The target was the bacterial InsA N-terminal zinc ribbon domain-containing protein, possibly a single domain of it.

Target sequence: MENQKCQNKCPRCQSEEVVKNGHIHNGKQRYICKQCGRQFVKDPQNKPVSDEQKALIDKLLLEKIPLAGIARVVGVSERWLQNYVNVVYDK

Starting minibinder sequence: SNRDFLEMARNLIRNALNAARNRRYSREELEDIRRILDILFDTAERVEEESEEDTEEIYREARRYYRRGRRIVERKLREIEESQ

Co-folded model of the target and the binder:
């Protein structure tokens, strides 16, 4: 059993029928789901922020710790964290 | 899982310890690191209390990093107070 084969699933329908579909303008590999046609970007070399990490970030934000401090300790960029706050908290 | 969550908390506590040890920070930044340490370790304690198995070693590592980080931050805060 090879764990690498199950890394790419369609984010819409969860199908594993995903193939490479060129690159977006920043060079990252784009994929398309053969089942539903959804196009998305997934870079296996970039690790997504895990649900556990997000939960801990949420607790730190709730305690009003400055973004710079959170980003530094958690190991995410300030840009990523700013965007996360904007999406989750609407400013 | 509780194990994955404890591992993440331990890792972030270690990061906070390393930040406190390896960089020069203002009083306010050190107080923020102290709060981060306290919040992360409090969370780890609660998860350990609810854990079913095999998390005691991870929790002890988190506690060790937390205690060490707390000592470093408290020492540096005292040094700033004494330099004023």
């Amino acid at each position: 059993m090879e764990n690498q084969k199950c890394q790419n699933k369609c984010p819409r329908c969860q199908s594993e029928e995903v193939v490479k579909n060129g690159h977006i303008h920043n060079g990252k590999q784009r994929y398309i789901c053969k089942q539903c046609g959804r196009q998305f970007v997934k870079d296996p070399q970039n690790k997504p922020v895990s649900d556990e990490q997000k939960a801990l970030i949420d607790k730190l934000l709730l305690e009003k710790i400055p973004l710079a401090g959170i980003a530094r300790v958690v190991g995410v960029s300030e840009r990523w964290l700013q965007n996360y706050v904007n999406v989750v908290y609407d400013k | 899982s509780n194990r994955d969550f404890l591992e993440m908390a331990r890792n972030l506590i270690r990061n906070a310890l390393n930040a406190a040890r390896n960089r020069r920070y203002s009083r306010e930044e050190l107080e923020d690191i102290r709060r981060i340490l306290d919040i992360l370790f409090d969370t780890a304690e609660r998860v350990e209390e609810e854990s079913e198995e095999d998390t005691e070693e991870i929790y002890r590592e988190a506690r060790r990093y937390y205690r060490r980080g707390r000592r470093i931050v408290e020492r540096k805060l005292r040094e700033i107070e004494e330099s004023q």

All structures and binding outcomes here were predicted from modelled interfaces, and none was measured.

## Candidate 1

Met8Phe + Asp32Arg + Thr43Ile greatly weakened predicted binding relative to the baseline, the best design so far and the parent of each candidate. Binder Met8 had rested against target Glu52, Gln53 and Leu56, binder Asp32 against target Pro66, and binder Thr43 against target Leu56 and Lys59. The candidate could not be placed reliably. Its bulkier side chains may have crowded the interface, though no single replacement could be blamed.

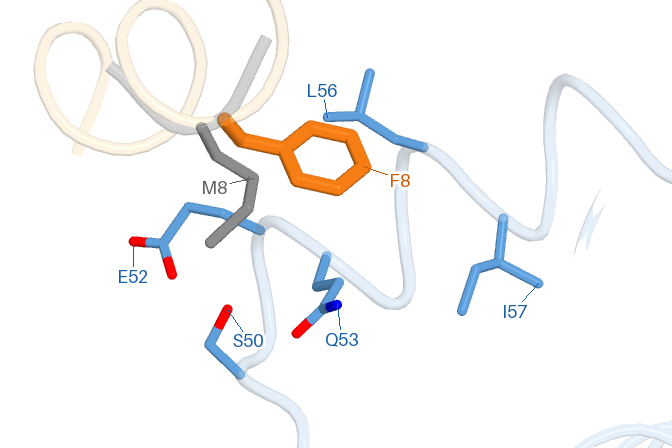
Met8Phe, overlaid on the earlier pose near target Glu52, Gln53 and Leu56, with the old side chain gray, the new one orange and target residues blue. Throughout, dashed lines are the polar contacts of just the one model drawn; some don't hold up in repeat predictions, and the text doesn't count them.

## Candidate 2

Compared with the baseline, the binder carrying Met8His + Ile39Met + Thr43Asp showed a large loss of predicted affinity. Binder Ile39 had sat against target Leu60, Glu63 and Ile65, while positions 8 and 43 both touched target Leu56. No dependable pose emerged. Placing polar histidine and charged aspartate beside that leucine may have been costly.

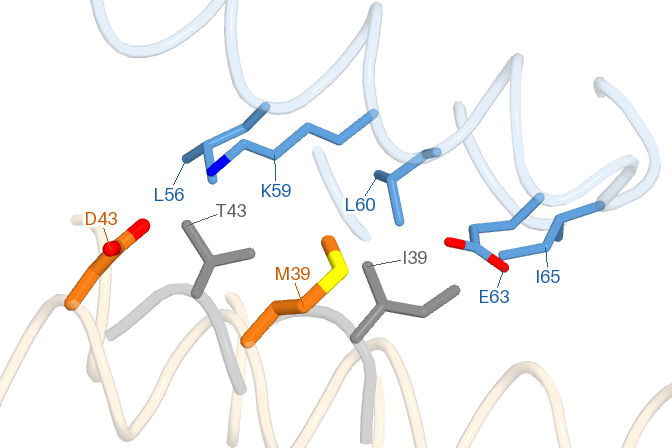
Ile39Met and Thr43Asp with target Leu56, Lys59, Leu60, Glu63 and Ile65.

## Candidate 3

Ala16Gly left predicted engagement of the target about the same, and was not kept. The binder's alanine had leaned on target Val73, which glycine only grazed. Neighboring binder Asn15 also lost its packing and backbone hydrogen bond with Val73, so these contacts appeared dispensable.

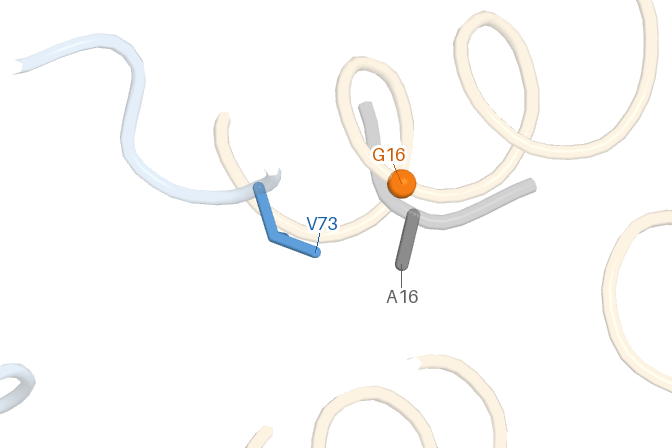
Ala16Gly beside target Val73.

## Candidate 4

Judged against the baseline, Asp4Ala + Arg23Glu conferred better predicted binding, and this candidate became the baseline. Binder Asp4, in the first helix, had been close to target Glu52, and the binder's loop residue Arg23 close to target Arg72, each facing its own charge. Ala4 still touched Glu52, while Glu23 made no stable contact. Relief of repulsion was the likely benefit, although the two shares could not be separated.

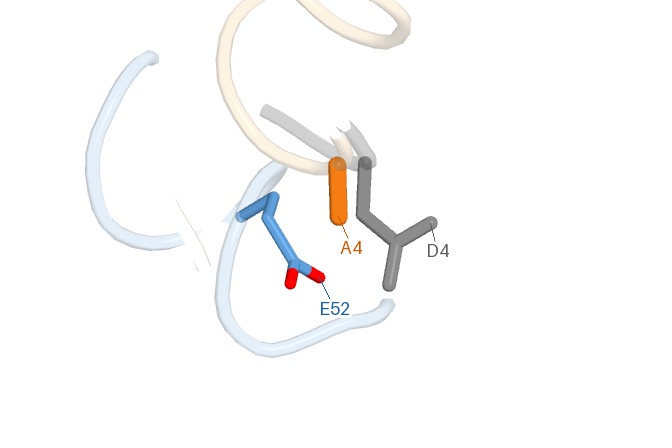
Asp4Ala beside target Glu52.

## Candidate 5

With Ala9Val + Ile36Pro, predicted binding deteriorated sharply. Binder Ala9 had only brushed target Leu56, but binder Ile36 had nestled among target Leu60, Ile65, Gly69 and Val73. The candidate had no trustworthy pose. Proline cannot donate a backbone hydrogen bond, so it probably disturbed the second helix as well as removing hydrophobic bulk.

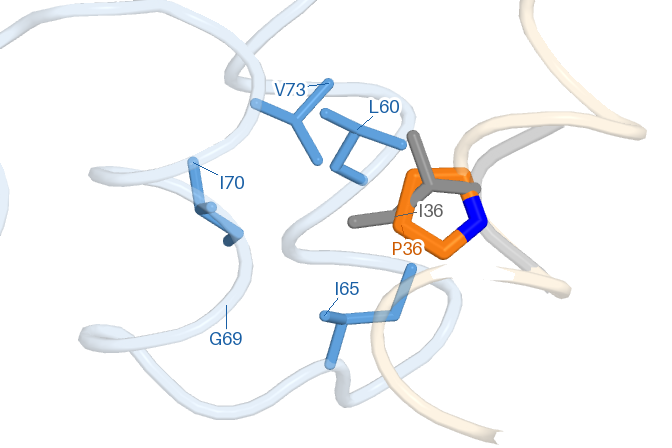
Ile36Pro with target Leu60, Ile65, Gly69, Ile70 and Val73.

## Candidate 6

The binder carrying Met8Ile + Ala9Arg + Ile39Leu had far lower predicted affinity than the baseline. Ile8 kept target Glu52 but lost methionine's reach to Gln53 and Leu56. Arg9 formed a salt bridge with Glu52 and lay against Leu56, while Leu39 exchanged target Ile65 for Lys59. Binder Phe5 and Leu12 also came away from Leu56. The new ion pair apparently could not offset the disrupted hydrophobic packing.

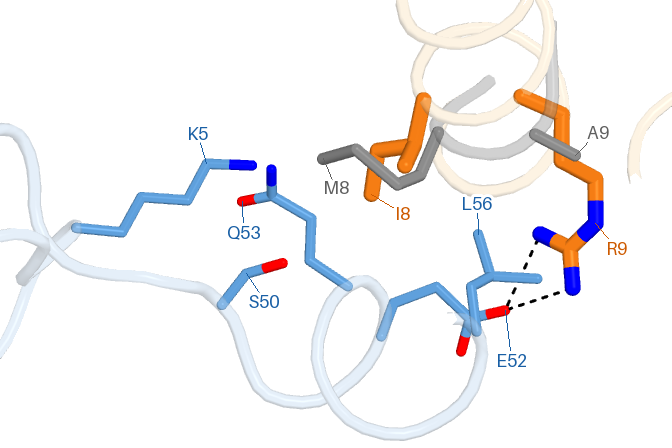
Met8Ile and Ala9Arg with target Glu52, Gln53 and Leu56.

## Candidate 7

The outcome of Met8His + Asn15Ile + Ile36Tyr was a large loss in predicted engagement, with no reliable pose. Besides replacing Met8 at target Leu56, it removed the amide through which binder Asn15 had hydrogen-bonded to the backbone of target Val73. Tyrosine may also have been too large for the site of binder Ile36, but the effects were confounded.

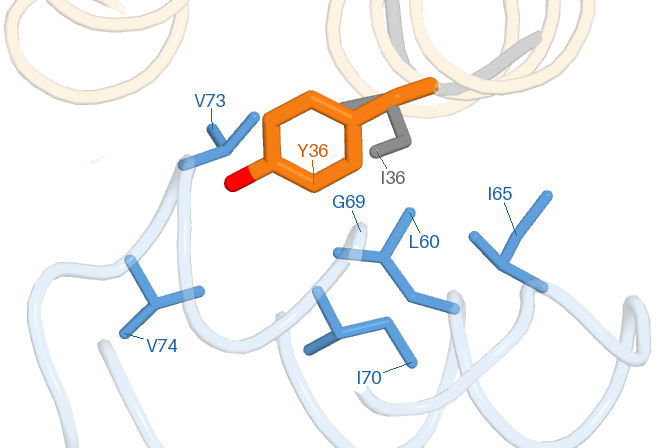
Ile36Tyr, overlaid on the earlier pose among target Leu60, Ile65, Gly69 and Val73.

## Candidate 8

Against the baseline, Tyr25Phe + Ile36Gly greatly diminished predicted binding. Binder Phe25 lay on target Arg72 as tyrosine had, whereas Gly36 scarcely reached target Leu60, Ile65 and Val73. Binder Asn15 and Glu29 gained contacts with Arg72, but the emptied hydrophobic site probably mattered more. Together with the proline and tyrosine candidates, this suggested that position 36 needed a well-fitted aliphatic side chain.

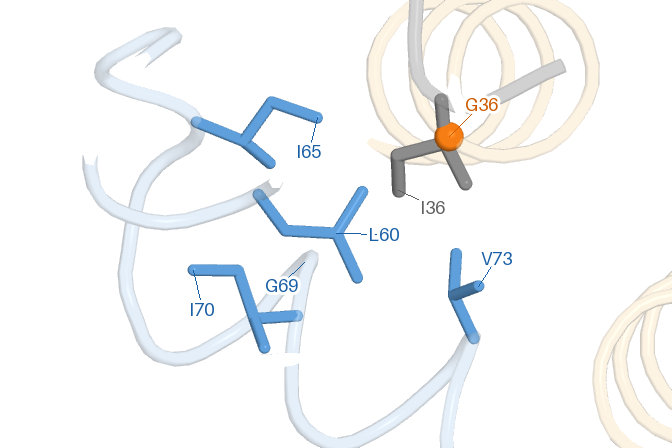
Ile36Gly with target Leu60, Ile65, Gly69 and Val73.

## Candidate 9

For Met8Asp + Asp32Val + Thr43Ala, predicted binding worsened. Binder Asp8 hydrogen-bonded to target Ser50 but brought a negative charge close to Glu52, and both Asp8 and Ala43 lost target Leu56. Val32 retained target Pro66. Binder Ala9 moved against Leu56, while binder Glu29 lost a salt bridge with target Arg72. Repulsion and thinner coverage of Leu56 were plausible causes.

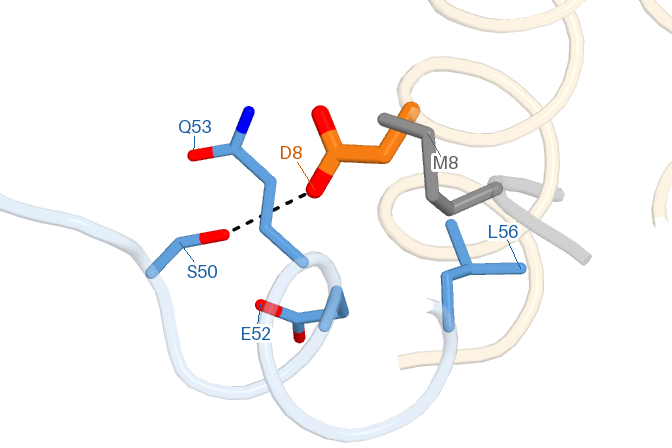
Met8Asp with target Ser50, Glu52, Gln53 and Leu56.

## Candidate 10

Relative to the baseline, the binder with Ala4Asp + Ile39Leu suffered a steep drop in predicted affinity. Asp4 restored the like-charge pairing with target Glu52, and Leu39 again touched target Lys59 in place of Ile65. Either could have contributed, but both candidates with Leu39 had fared much worse, hinting that isoleucine's branching suited this site.

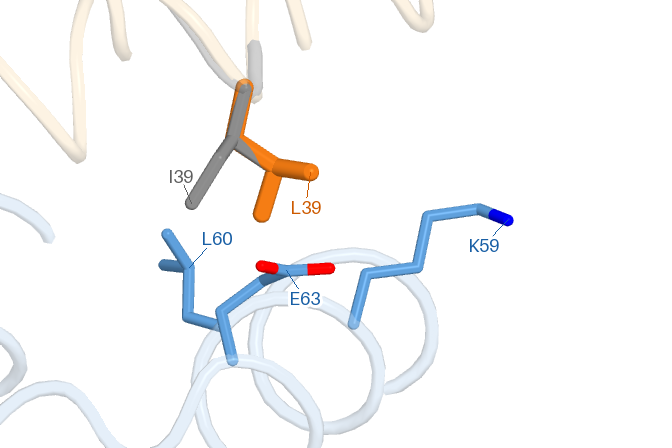
Ile39Leu with target Lys59, Leu60 and Glu63, the old binder overlaid on the new pose.

## Candidate 11

Phe5Met improved predicted engagement of the target and entered the baseline. The binder's phenylalanine had touched target Glu52, Ala55 and Leu56, and methionine kept Glu52 and Leu56 while giving up Ala55. Added contact therefore did not explain the gain. A flexible hydrophobic chain may have fitted the target helix more comfortably than a rigid ring.

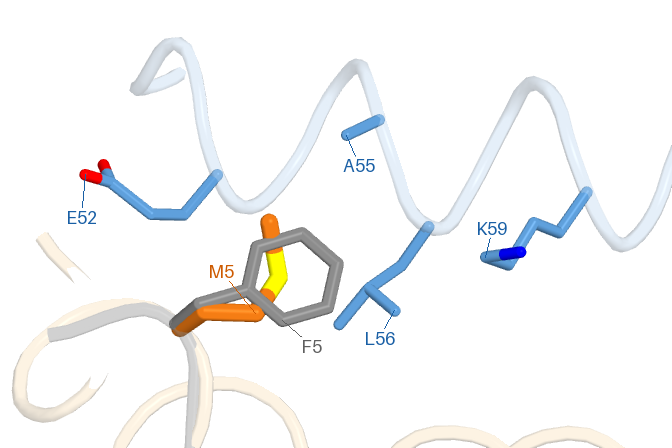
Phe5Met with target Glu52, Ala55 and Leu56.

## Candidate 12

Arg46Glu conferred no clear change in predicted binding and was not adopted. Binder Arg46 had been near target Lys59 in the starting design but had no stable contact in the current baseline. Glutamate only skimmed that lysine, probably too loosely for the opposite charges to help.

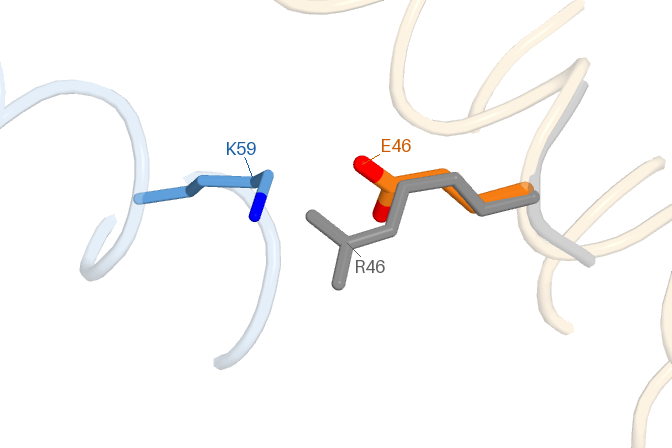
Arg46Glu near target Lys59.

## Candidate 13

With Met5Lys, predicted binding declined. The binder's lysine still touched target Glu52, without forming a salt bridge, and lost methionine's contact with Leu56. This lone replacement suggested that hydrophobic packing at position 5 was worth more than a nominally complementary charge.

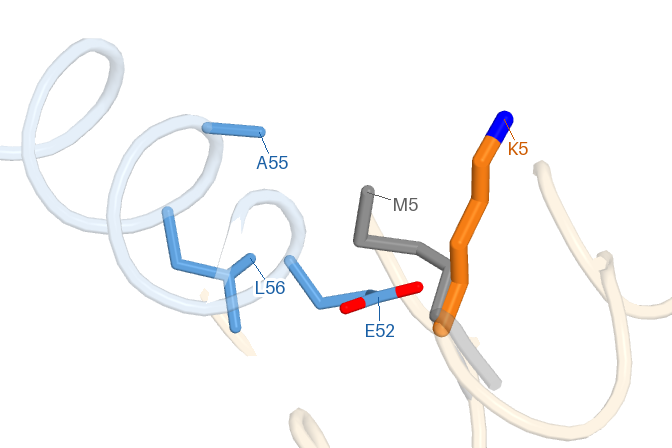
Met5Lys with target Glu52, Ala55 and Leu56.

## Candidate 14

The binder carrying Met5Glu + Ala9Gly + Ala16Asp fell far below the baseline in predicted affinity and lacked a credible pose. The original side chains had met target Glu52, Leu56 and Val73. Glu5 would have faced a like charge, Asp16 would have pressed a charge against valine, and Gly9 could have loosened the first helix. None was tested alone.

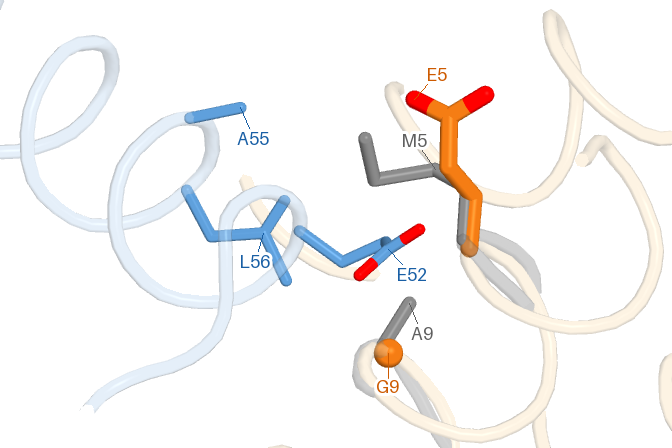
Met5Glu and Ala9Gly, overlaid on the earlier pose near target Glu52, Ala55 and Leu56.

## Candidate 15

The result of Tyr25Leu + Thr43Gln + Glu82Ala was an improvement in predicted engagement, making this the new baseline. Binder Leu25 made only glancing contact with target Arg72, where tyrosine had packed, and binder Glu23 now formed a salt bridge with that arginine. Gln43 preserved threonine's contacts with target Leu56 and Lys59, and binder Ile39 also reached Lys59. Position 82, in the third helix, had no stable target contact before or after. The smaller loop residue may have made room for the salt bridge, but credit belonged to the set.

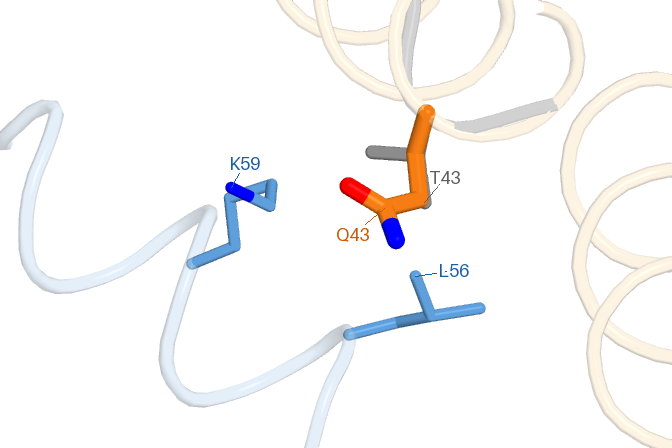
Thr43Gln with target Leu56 and Lys59, the old binder overlaid on the new pose.

## Candidate 16

Measured only by prediction against the baseline, Met5Leu + Glu23Pro diminished binding. Binder Leu5 touched target Glu52 and Leu56 just as methionine had. Pro23, however, gave up the salt bridge with target Arg72, and binder Gln43 lost target Lys59. The missing ion pair was the more visible explanation, though leucine's fit could also have mattered.

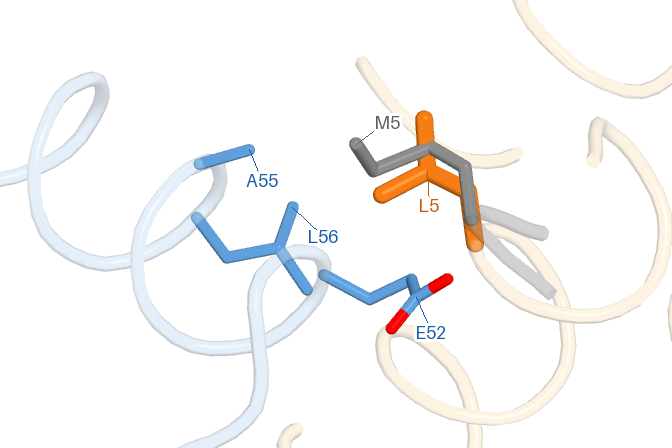
Met5Leu with target Glu52, Ala55 and Leu56.

## Candidate 17

With Val47Ala, predicted binding held steady and the baseline stood. Neither side chain at this position in the binder's second helix had a lasting contact with the target, consistent with the neutral result.

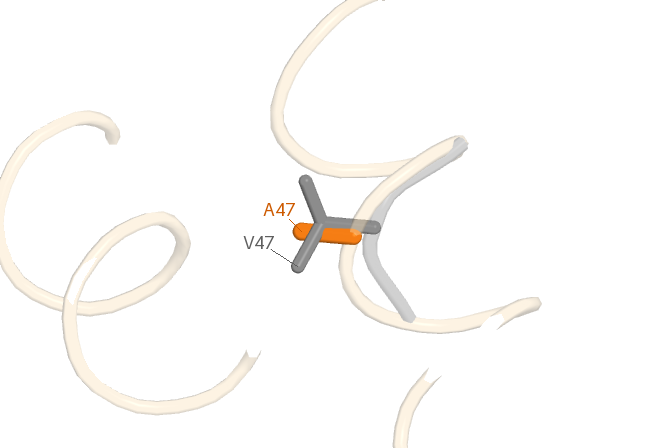
Val47Ala, with no target residue close enough to be drawn.

## Candidate 18

The binder carrying Arg21Ala showed about the same predicted affinity as the baseline, which was retained. Position 21, late in the binder's first helix, engaged no target residue consistently with either side chain, so its charge seemed unimportant.

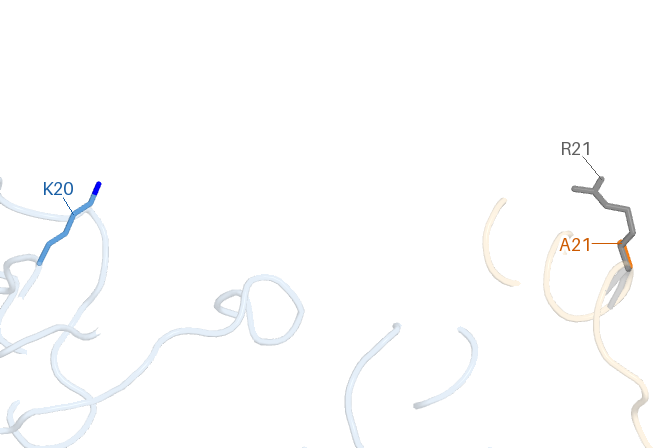
Arg21Ala with target Lys20.

## Candidate 19

Leu17Arg + Ile33Leu made no clear difference to predicted engagement and was not carried forward. Binder position 17 stayed out of stable contact, while position 33 shifted from grazing target Arg72 to grazing Val73. Binder Leu25 settled against Arg72 without evident benefit.

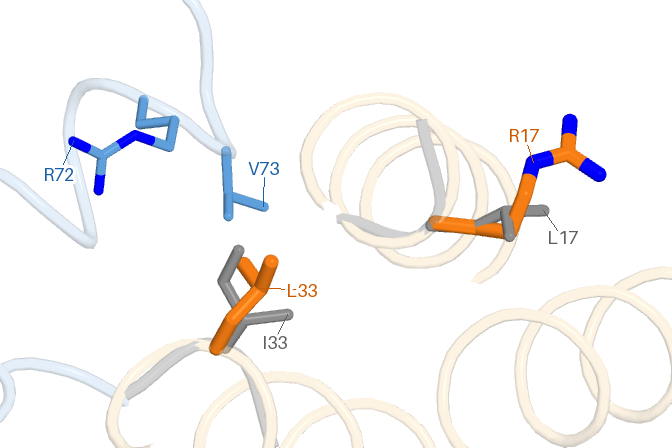
Ile33Leu and Leu17Arg with target Arg72 and Val73.

## The final design

Candidate 15 was the best overall, carrying Asp4Ala + Phe5Met + Arg23Glu + Tyr25Leu + Thr43Gln + Glu82Ala relative to the start. Its predicted binding was far better than the starting design's, and its interface was modelled with confidence.

Final sequence: SNRAMLEMARNLIRNALNAARNERLSREELEDIRRILDILFDQAERVEEESEEDTEEIYREARRYYRRGRRIVERKLREIEASQ

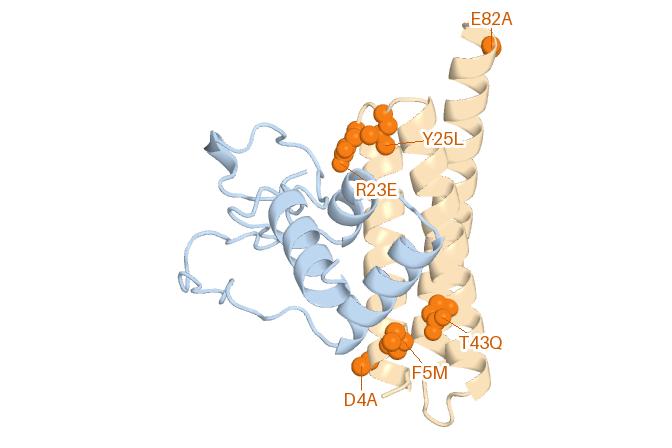
The whole final complex, with the target pale blue, the binder pale orange and side chains that differ from the start as orange spheres.

## What the predictions favored

The predictions favored close hydrophobic coverage of target Leu56, Leu60, Ile65 and Val73. Binder Met5, Met8, Leu12, Leu40 and Gln43 surrounded Leu56, while Ile36 and Ile39 covered Leu60 and Ile65, with Ile36 also reaching Val73. Methionine at position 5 had the clearest support, outperforming phenylalanine and lysine in direct comparisons. Met8, Ile36 and Ile39 looked worth preserving, although they were only ever replaced in combinations. Leu12 and Leu40 went untested, as did Arg35, which hydrogen-bonded to the backbone of target Glu63.

At the edges, the predictions favored a small neutral residue at binder position 4 beside target Glu52, and acidic partners for target Arg72, supplied by binder Glu23 and Glu29. Binder positions 17, 21, 33, 46 and 47 tolerated the replacements tried without gaining from them, as did position 16 with glycine. The features to avoid, on these predictions, were like charges beside target Glu52 or Arg72, salt bridges gained at the expense of packing on Leu56, leucine at binder position 39, and proline, glycine or a bulky aromatic ring at binder position 36.